# Antibody Fv designs against a DUF4911 domain-containing protein

The target is a DUF4911 domain-containing protein from a Nitrospinota bacterium.

Target sequence (residues cited without a prefix): MSLAHKPASTRAQRILLRCAPSVIADVHAIVEACDNVAVVRTLDPEQSVVEIIATPDTFADALGLAQSLERILGAEILHPRPGAASGN

Starting Fv (heavy chain H: and light chain L:, each numbered sequentially): VH: EVKLVESGGGLVQPGGSLKLSCAASGITLDDSLDSWVRQTPEKRLEWVAYIIMVVDFTYYPDTVKGRFTISRDNAKNSLYLQMSSLRSEDTAMYYCARDDFDDDDESDDQVWGAGTTVTVSS VL: DIQMTQSPSSLSASLGGKVTITCKASQDIGMLLAWYQHKPGKGPRLLIQYGTELAPDIPSRFTGSGSGRDYSFSISNLEPEDIAIYYCLQTAIARTFGGGTQLEIK

In silico complex, binder last:
């Protein structure tokens, strides 16, 4: 039995993602398939904005997943946005 | 002390307009999720609007979409709900609320005002 | 559009007792469910979020459980200040409150 990760309210970190309405279900399915990384919800189906909720311990993985969703599904990360040019 | 105070409620005729205000003190509304929630006379609660300023995102349910507009004035540290084309079904106690949008600060207390009453009646 | 069916609409219990309120969602909401307390003259108060997590400063006699579509909320060791209306809130798709439960203590 796979248990969803339970983010603590004091430690939850959020990623906002915009995508086409036709892929909202795919975003949910992909995030939920990654056990214990994040929880996902749809803030508004008409605006097609999704929120990925992680803990500090899982945030880097959740952000990487969101970045993959940009490449795979054409999604756009609204938050957190990268600052000015970042160094490697 | 963090405090939210609603104002601007009152009696208005159907089809009329009203602007509610929510003044924050003891906290900046900068990176918050700010909301309006109403309780009807039948004791039902409805989340009627919220705004996430950092991404310029607003949400409305179908019951008020196109008639209500949430906005924020950072200089006045205030949240607003502009209501138009009011109907009797909009009669309710209106509450504002603030949530932390990002928990990096480890602040997690949800804050609510005590409400302002809107009555839409002939 | 997620519908929330909250039961019962009202209930009455004795001091020191225990009550349980349920919410059923029209679809799986993945533990994205909160419980609120509302008293006249005050704003709503968050008690539980993510199905089971107590909000800050909420006593452990408040508990939440459930998964999928079916969620429960319980108050044990009832106190007079628990007289209120209790609401579930789903946040999986937009935000929808349940119909509320008026708790009275006799």
């Amino acid at each position: 039995m796979s248990l969803a990760h339970k983010p603590a309210s004091t430690r939850a970190q959020r990623i906002l993602l915009r995508c086409a309405p036709s892929v909202i279900a795919d975003v949910h399915a992909i995030v939920e398939a990654c056990d214990n990384v994040a929880v996902v919800r749809t803030l508004d189906p008409e605006q097609s904005v999704v929120e990925i909720i992680a803990t500090p311990d899982t945030f880097a993985d959740a952000l990487g997943l969101a970045q993959s969703l940009e490449r795979i599904l054409g999604a756009e990360i609204l938050h957190p946005r990268p600052g000015a040019a970042s160094g490697n | 002390e963090v405090k939210l105070v609603e104002s601007g409620g009152g009696l208005v005729q159907p089809g009329g307009s009203l602007k509610l205000s929510c003044a924050a003190s003891g906290i900046t509304l900068d990176d918050s999720l700010d909301s309006w929630v109403r309780q009807t006379p039948e004791k039902r609660l409805e989340w009627v609007a919220y705004i996430i300023m950092v991404v310029d995102f607003t949400y409305y349910p179908d019951t008020v979409k196109g008639r209500f507009t949430i906005s924020r004035d950072n200089a006045k540290n205030s949240l607003y709900l502009q209501m138009s084309s009011l109907r009797s079904e909009d009669t309710a106690m209106y509450y504002c609320a603030r949530d932390d949008f990002d928990d990096d600060d480890e602040s997690d207390d949800q804050v609510w005002g005590a409400g302002t009453t809107v009555t839409v009646s002939s | 559009d997620i519908q929330m069916t909250q039961s019962p609409s009202s209930l009455s219990a004795s001091l020191g007792g225990k009550v349980t309120i349920t919410c059923k969602a029209s679809q799986d909401i993945g533990m994205l469910l909160a419980w609120y307390q509302h008293k006249p003259g005050k704003g709503p108060r968050l008690l539980i979020q993510y199905g089971t997590e107590l909000a800050p400063d909420i006593p452990s006699r408040f508990t939440g459980s459930g998964s999928g579509r079916d969620y429960s909320f319980s108050i044990s060791n009832l106190e007079p200040e628990d007289i209120a209306i209790y609401y579930c809130l789903q946040t999986a798709i937009a935000r929808t409150f349940g119909g509320g439960t008026q708790l009275e203590i006799k």

All structures here are predictions, and every verdict on binding is computed from them rather than measured.

## CDR-H2 and neighboring loops

Trial 1 swaps H:Phe57 to Ile, H:Asp108 to Thr and L:Gly30 to Asn. The phenylalanine lies against target Leu43, Asp44, Gln47 and Val49, the aspartate grazes Thr10, and the glycine has no steady partner. Computed binding goes down, so the starting design remains the current lead. H:Ile57 keeps only Val49, H:Thr108 makes no lasting contact, and L:Asn30 skims Glu32 and Val39. The smaller, branched isoleucine probably cannot cover what the flat ring does.

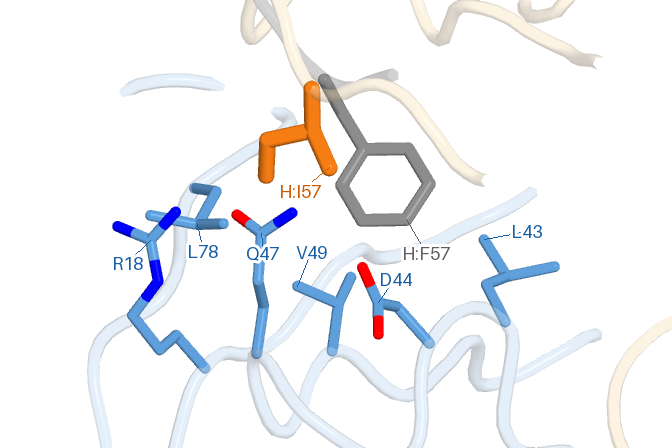
H:Phe57 to Ile near target Leu43, Asp44, Gln47 and Val49, with the old side chain gray, the new one orange and target residues blue. Only one of the repeated predictions is pictured each time, with dashes for its possible hydrogen bonds; the discussion ignores those that don't recur across predictions.

Trial 2 combines H:Tyr59 to Arg, L:Thr91 to Val and L:Ile93 to Ser. The tyrosine rests on Asp44, the threonine hydrogen-bonds to Arg41, and the isoleucine covers Pro45. The calculation strongly disfavors the set and finds no reliable binding geometry. Valine lacks threonine's hydroxyl and serine offers proline little nonpolar surface, but the cause cannot be assigned.

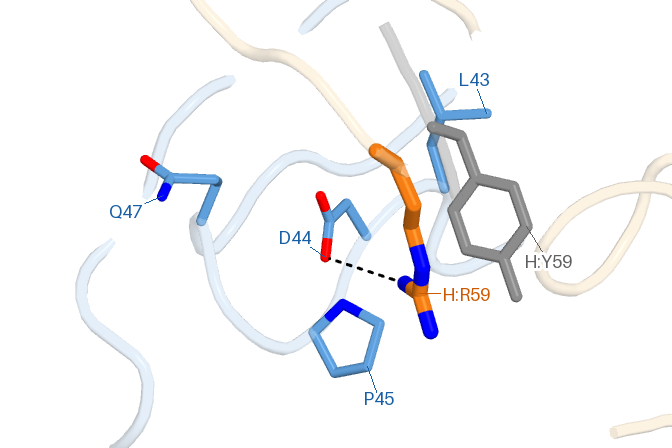
H:Tyr59 to Arg beside target Leu43, Asp44, Pro45 and Gln47.

## CDR-H3 and the light-chain face

Trial 3 changes H:Asp102 to Gln and L:Leu32 to Phe. The aspartate only brushes Gln13 and His79, while the leucine sits against Val39 and Arg41. The pair is predicted to be advantageous and becomes the current lead. H:Gln102 lies along Gln13 and Arg14, hydrogen-bonding to the Arg14 backbone and to His79, and L:Phe32 adds Val40 and Ile53 to the leucine's contacts. Both larger side chains reach more of the target, so either may be responsible.

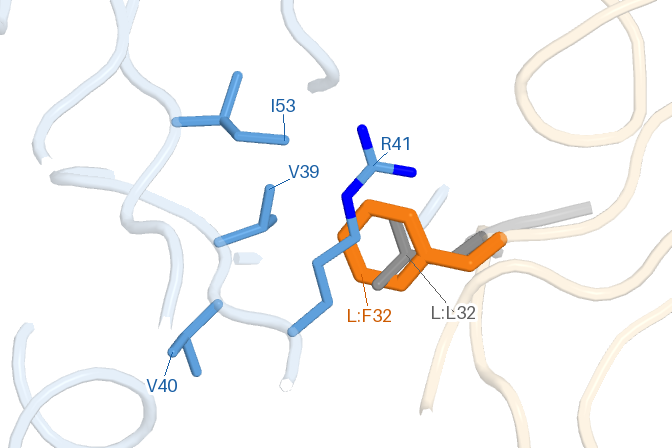
L:Leu32 to Phe with target Val39, Val40, Arg41 and Ile53.

Trial 4 swaps H:Phe101 to Ser, L:Phe32 back to Leu and L:Tyr50 to Asn. H:Phe101 contacts Arg14, Leu16 and His79, with a backbone hydrogen bond to Arg14. L:Phe32 covers Val39 through Arg41 plus Ile53, and L:Tyr50 meets Lys6. Computed binding goes up, and all three swaps carry forward.

The Fv settles in a different position, with L:Leu32 only lightly engaged. The H:Ser101 backbone bonds to Arg11, and L:Asn50 to Arg41. Elsewhere, H:Asp31 gains Arg14 and His79, and H:Tyr50 bonds to the Leu43 backbone. Removing bulky rings may allow this more polar fit.

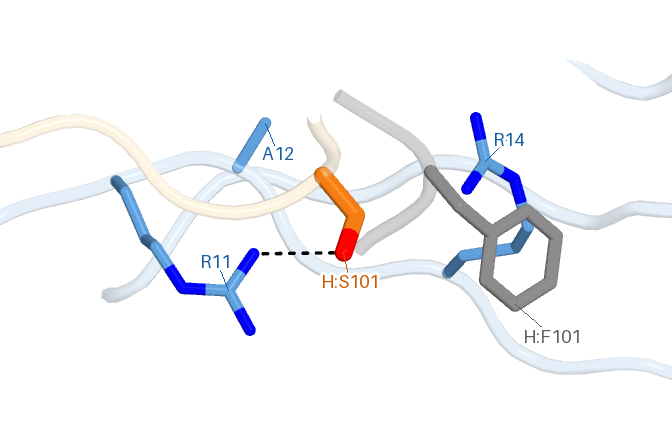
H:Phe101 to Ser near target Arg11, Ala12 and Arg14, with the old binder overlaid on the new pose.

Trial 5 alters CDR-L3: L:Thr91 to Leu, L:Ala92 to Val and L:Ile93 to Val. These residues supply, respectively, a hydrogen bond to Arg41, backbone pairing with Thr42 and contact with Pro45. The result is computed to be highly unfavorable, with no trustworthy placement of the Fv. Losing the hydroxyl or crowding the paired backbone could explain it.

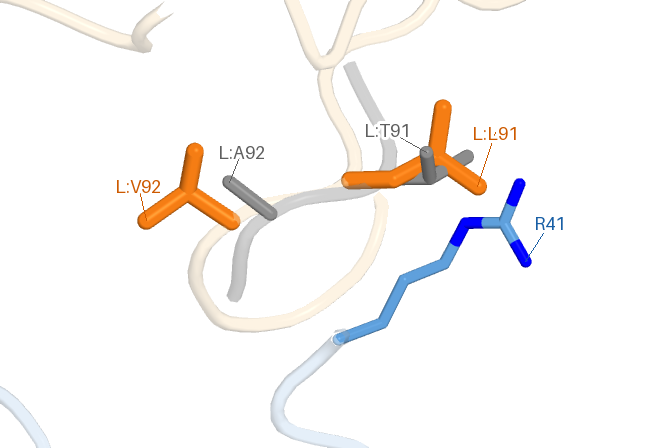
L:Ala92 to Val and L:Thr91 to Leu near target Arg41, with the variant overlaid on the earlier pose.

Trial 6 makes the swaps H:Leu33 to Tyr, L:Ile93 to Val and L:Arg95 to Lys, where the old residues contact Leu43, cover Pro45 and graze Glu51, respectively. They are predicted to be very damaging. H:Tyr33 bonds to Glu51, L:Val93 keeps Pro45, and L:Lys95 has no stable partner. However, the Fv moves, breaking the bonds from H:Asp31 to Arg14 and from L:Asn50 to Arg41. The larger tyrosine may gain its bond at their expense.

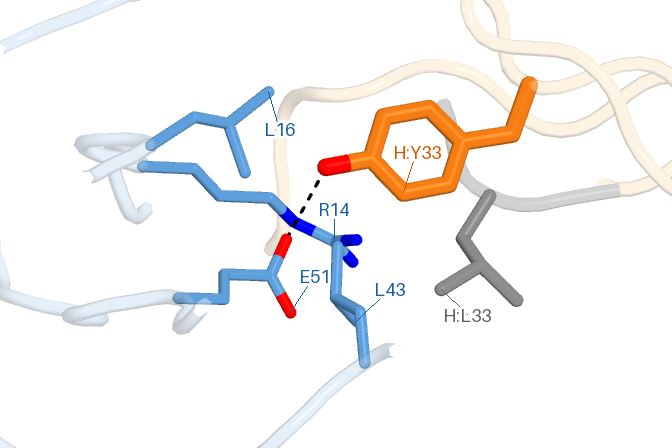
H:Leu33 to Tyr among target Arg14, Leu16, Leu43 and Glu51.

## CDR-H1, CDR-H3 and their surroundings

Trial 7 swaps H:Leu29 to Gln, H:Gln102 to Arg and H:Asp105 to Ser. Only the glutamine has a steady contact, now with Arg11. The calculation favors this variant, which becomes the current lead. H:Arg102 pairs its backbone with that of Ala12 and reaches Thr55. H:Gln29 and H:Asp103 lie against Arg11, H:Asp31 adds contact with Arg14, and H:Ser105 remains unengaged. A fuller hold on the Arg11 to Arg14 loop is the likely benefit, though no swap is isolated.

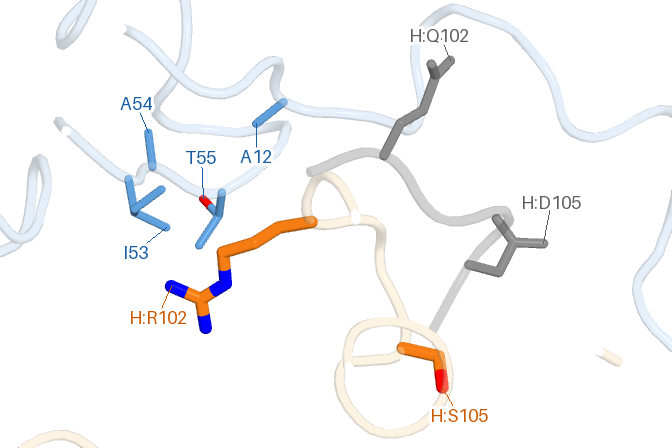
H:Gln102 to Arg and H:Asp105 to Ser with target Ala12, Ile53, Ala54 and Thr55, the old binder overlaid on the new pose.

Trial 8 brings together H:Asp31 to Thr, H:Asp104 to Asn and L:Leu32 to Phe. H:Asp31 hydrogen-bonds with Arg14 and contacts His79. H:Asp104 skims Thr10 and Pro56, and the leucine lightly meets His28 and Val39 through Arg41. Computed binding goes down sharply. L:Phe32 regains its broad contact, but H:Thr31 merely grazes His79 and H:Asn104 loses touch. The Fv repositions, and H:Asp99 and H:Arg102 lose their backbone bonds to Arg14 and Ala12. Releasing that loop probably outweighs the ring's gain.

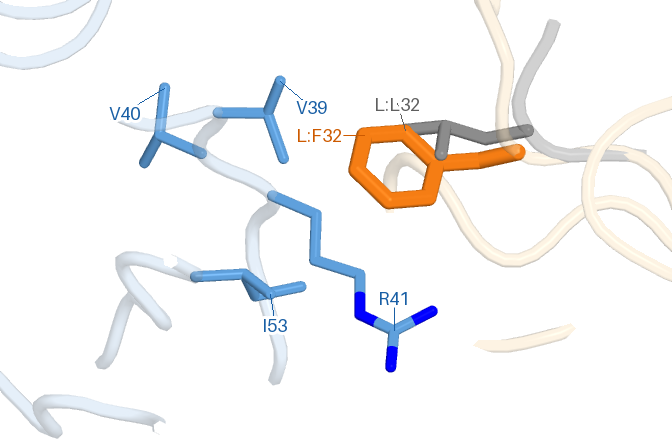
L:Leu32 to Phe beside target Val39, Val40, Arg41 and Ile53, the old binder overlaid on the new pose.

Trial 9 changes H:Asp31 to Gln, H:Val55 to Thr and L:Thr91 to Gln. The aspartate holds Arg14 and His79, the valine lies against Leu16 and Leu78, and the threonine bonds to Arg41. The combination is strongly disfavored by the calculation. H:Gln31 keeps the Arg14 hydrogen bonds but leaves His79 for Gln13, H:Thr55 trades Leu78 for His79, and L:Gln91 touches Arg41 without bonding. H:Asp108 gains salt bridges to both arginines, so the contacts explain the drop only partly. The lost Arg41 bond and a hydroxyl on a leucine patch are plausible costs.

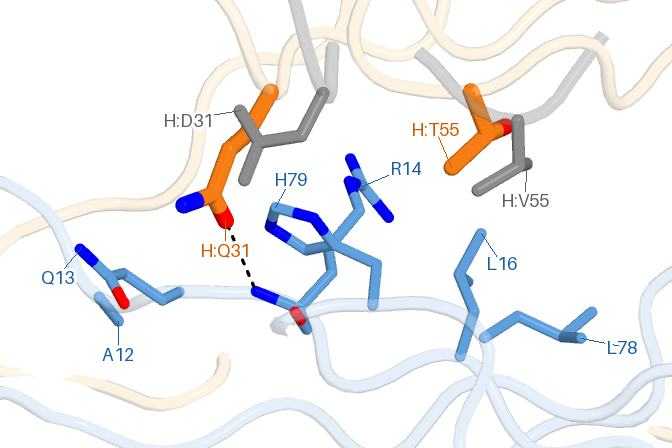
H:Asp31 to Gln and H:Val55 to Thr with target Ala12, Gln13, Arg14, Leu16, Leu78 and His79.

Trial 10 swaps H:Ser32 to Thr, H:Leu33 to Val and H:Asp103 to Met. The first two lightly touch Arg14, the leucine also skimming Leu43 and Glu51, while the aspartate lies against Arg11. The predicted damage is large. H:Thr32 disengages, H:Val33 grazes only Arg14, and H:Met103 just reaches Ala12. As the Fv moves, H:Asp100 gains a salt bridge to Arg11, but H:Asp31 lets go of Arg14. The β-branched residues next to H:Asp31 may distort CDR-H1.

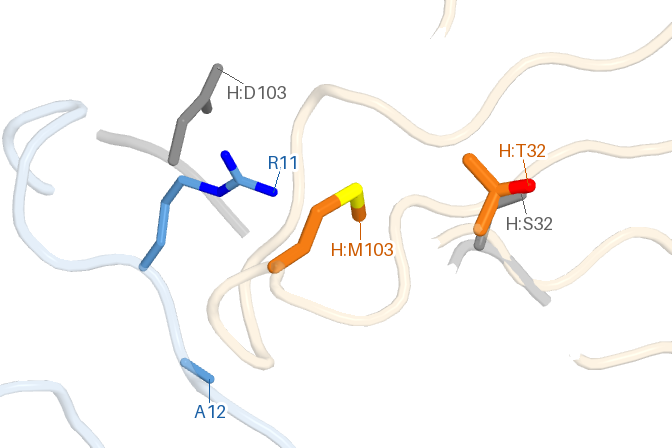
H:Asp103 to Met and H:Ser32 to Thr with target Arg11 and Ala12, the old binder overlaid on the new pose.

## Across the heavy- and light-chain contacts

Trial 11 combines H:Phe57 to Leu, L:Leu32 to Phe and L:Ala94 to Leu. The phenylalanine spans Leu43, Asp44, Gln47 and Val49, the leucine brushes the surface around Val39, and the alanine pairs its backbone with Thr42. This set is computed to be very unfavorable, and no dependable complex emerges. Lost ring coverage or added bulk beside Thr42 might be the cause.

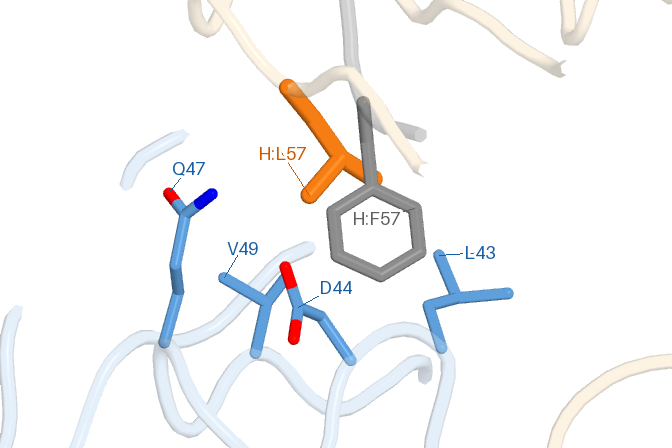
H:Phe57 to Leu near target Leu43, Asp44, Gln47 and Val49.

Trial 12 changes H:Arg102 to Asp, H:Asp108 to Glu and L:Leu32 to Phe. The arginine engages Ala12 and Thr55, the aspartate has no steady partner, and the leucine sits loosely near Val39. Computed binding goes far down. L:Phe32 covers Val39 through Arg41, but neither new acid holds the target. The Fv is displaced, H:Gln29 leaves Arg11, and H:Asp31 loses part of its grip on Arg14. Again, the ring seems unable to compensate for a loosened loop.

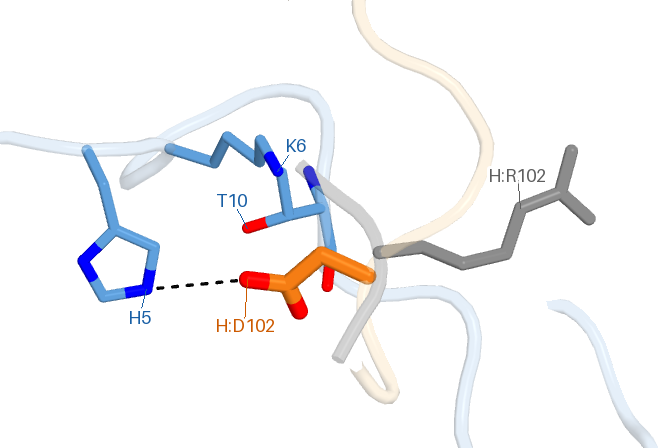
H:Arg102 to Asp with target His5, Lys6 and Thr10, the old binder overlaid on the new pose.

Trial 13 swaps H:Phe57 to Leu, H:Arg102 to Tyr and L:Thr91 to Ser. These residues respectively cover the patch around Leu43, engage Ala12 and Thr55, and bond to Arg41. The calculation disfavors the variant by a wide margin. H:Leu57 retains only Leu43 and Val49, H:Tyr102 skims Arg11 and Ala12, and L:Ser91 only grazes Arg41. All three sites weaken, and a hydroxyl alone seems insufficient at L:91.

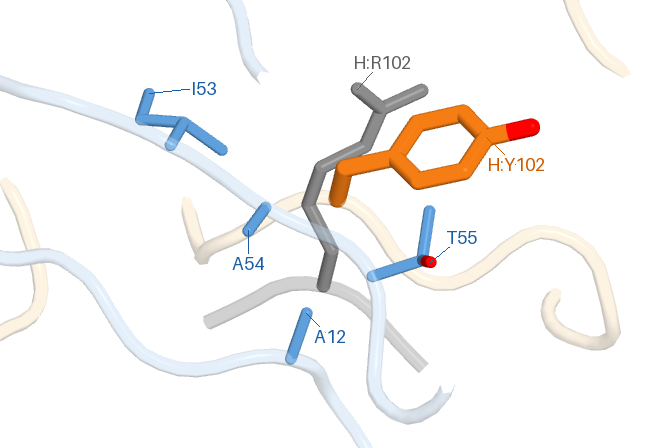
H:Arg102 to Tyr beside target Ala12, Ile53, Ala54 and Thr55.

Trial 14 makes the swaps H:Ile52 to Leu, H:Phe57 to Leu and L:Ala92 to Leu. The isoleucine contacts Leu16, the phenylalanine covers its usual patch, and the alanine pairs with the Thr42 backbone. The changes are predicted to be severely damaging. L:Leu92 preserves the pairing, H:Leu57 loses Gln47, and H:Leu52 adds Arg14. Meanwhile H:Asp31 loses His79 and part of its hold on Arg14, perhaps because H:Leu52 intrudes there.

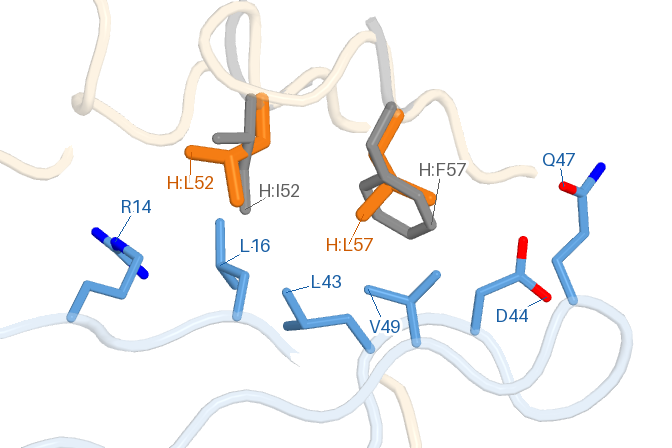
H:Phe57 to Leu and H:Ile52 to Leu with target Arg14, Leu16, Leu43, Asp44, Gln47 and Val49.

Trial 15 joins H:Phe57 to Leu with H:Asp99 to Pro and H:Asp108 to Asn. The phenylalanine covers the Leu43 patch, the H:Asp99 backbone bonds to Arg14, and H:Asp108 is unengaged. Computed binding goes down steeply. H:Leu57 gives up Asp44 and Gln47, H:Pro99 only brushes Arg11, and H:Asn108 grazes Arg41. The bond from H:Arg102 to Ala12 also disappears, and H:Asp31 loosens on Arg14. Proline's restricted backbone may reshape CDR-H3, compounding the loss of the ring.

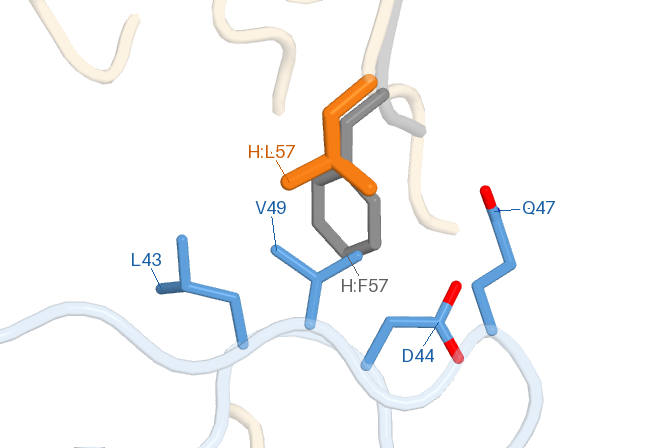
H:Phe57 to Leu against target Leu43, Asp44, Gln47 and Val49.

Trial 16 swaps H:Asp104 to Gly and L:Leu32 to Arg. The aspartate skims Thr10 and Pro56, and the leucine lightly meets His28 and Val39 through Arg41. The pair is predicted to be tolerated, with computed binding essentially unchanged, and is not carried forward. H:Gly104 still grazes Pro56. L:Arg32 forms a salt bridge with Glu32, bonds to His28 and the Val40 backbone, and rests on Val39. These contacts do not explain the absence of a gain, though desolvation or added glycine flexibility could offset them.

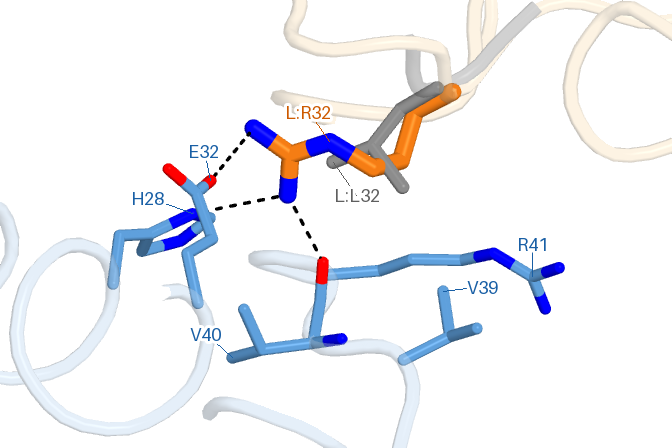
L:Leu32 to Arg with target His28, Glu32, Val39, Val40 and Arg41.

## The assembled interface

The best design overall comes from trial 7: VH: EVKLVESGGGLVQPGGSLKLSCAASGITQDDSLDSWVRQTPEKRLEWVAYIIMVVDFTYYPDTVKGRFTISRDNAKNSLYLQMSSLRSEDTAMYYCARDDSRDDSESDDQVWGAGTTVTVSS VL: DIQMTQSPSSLSASLGGKVTITCKASQDIGMLLAWYQHKPGKGPRLLIQNGTELAPDIPSRFTGSGSGRDYSFSISNLEPEDIAIYYCLQTAIARTFGGGTQLEIK

It differs from the start by H:Leu29 to Gln, H:Phe101 to Ser, H:Asp102 to Arg, H:Asp105 to Ser and L:Tyr50 to Asn. Its computed binding is far better than the start's, and its interface is confidently predicted.

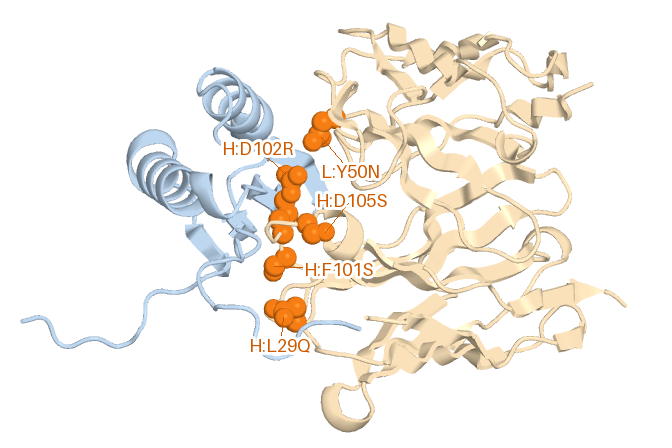
The whole final complex, with the target pale blue, the binder pale orange and side chains that differ from the start as orange spheres.

Since every trial combines swaps, preferences at single positions are inferences. The predictions favor a polar hold on the target's Arg11 to Arg14 loop: H:Asp31 and the H:Asp99 backbone at Arg14, H:Gln29 and H:Asp103 at Arg11, and a long arginine at H:102 pairing with Ala12 and reaching Thr55. At Arg41 they favor compact, neutral hydrogen-bonding residues, L:Asn50 and L:Thr91, with small alanines at L:92 and L:94 pairing with the Thr42 backbone.

Nonpolar side chains suit the remaining patches: H:Ile52 and H:Val55 at Leu16, L:Ile93 at Pro45, and the ring of H:Phe57 across Leu43, Asp44, Gln47 and Val49. H:Tyr50, H:Tyr59 and a salt bridge from H:Lys65 to Glu46 complete that side.

The calculation disfavors every variant that replaces H:Phe57 or L:Thr91, enlarges the CDR-L3 alanines, or loosens H:Asp31 from Arg14. Extra contacts, whether at L:32 or through new salt bridges, do not reliably raise computed binding, and the predictions favor preserving the existing network over adding them.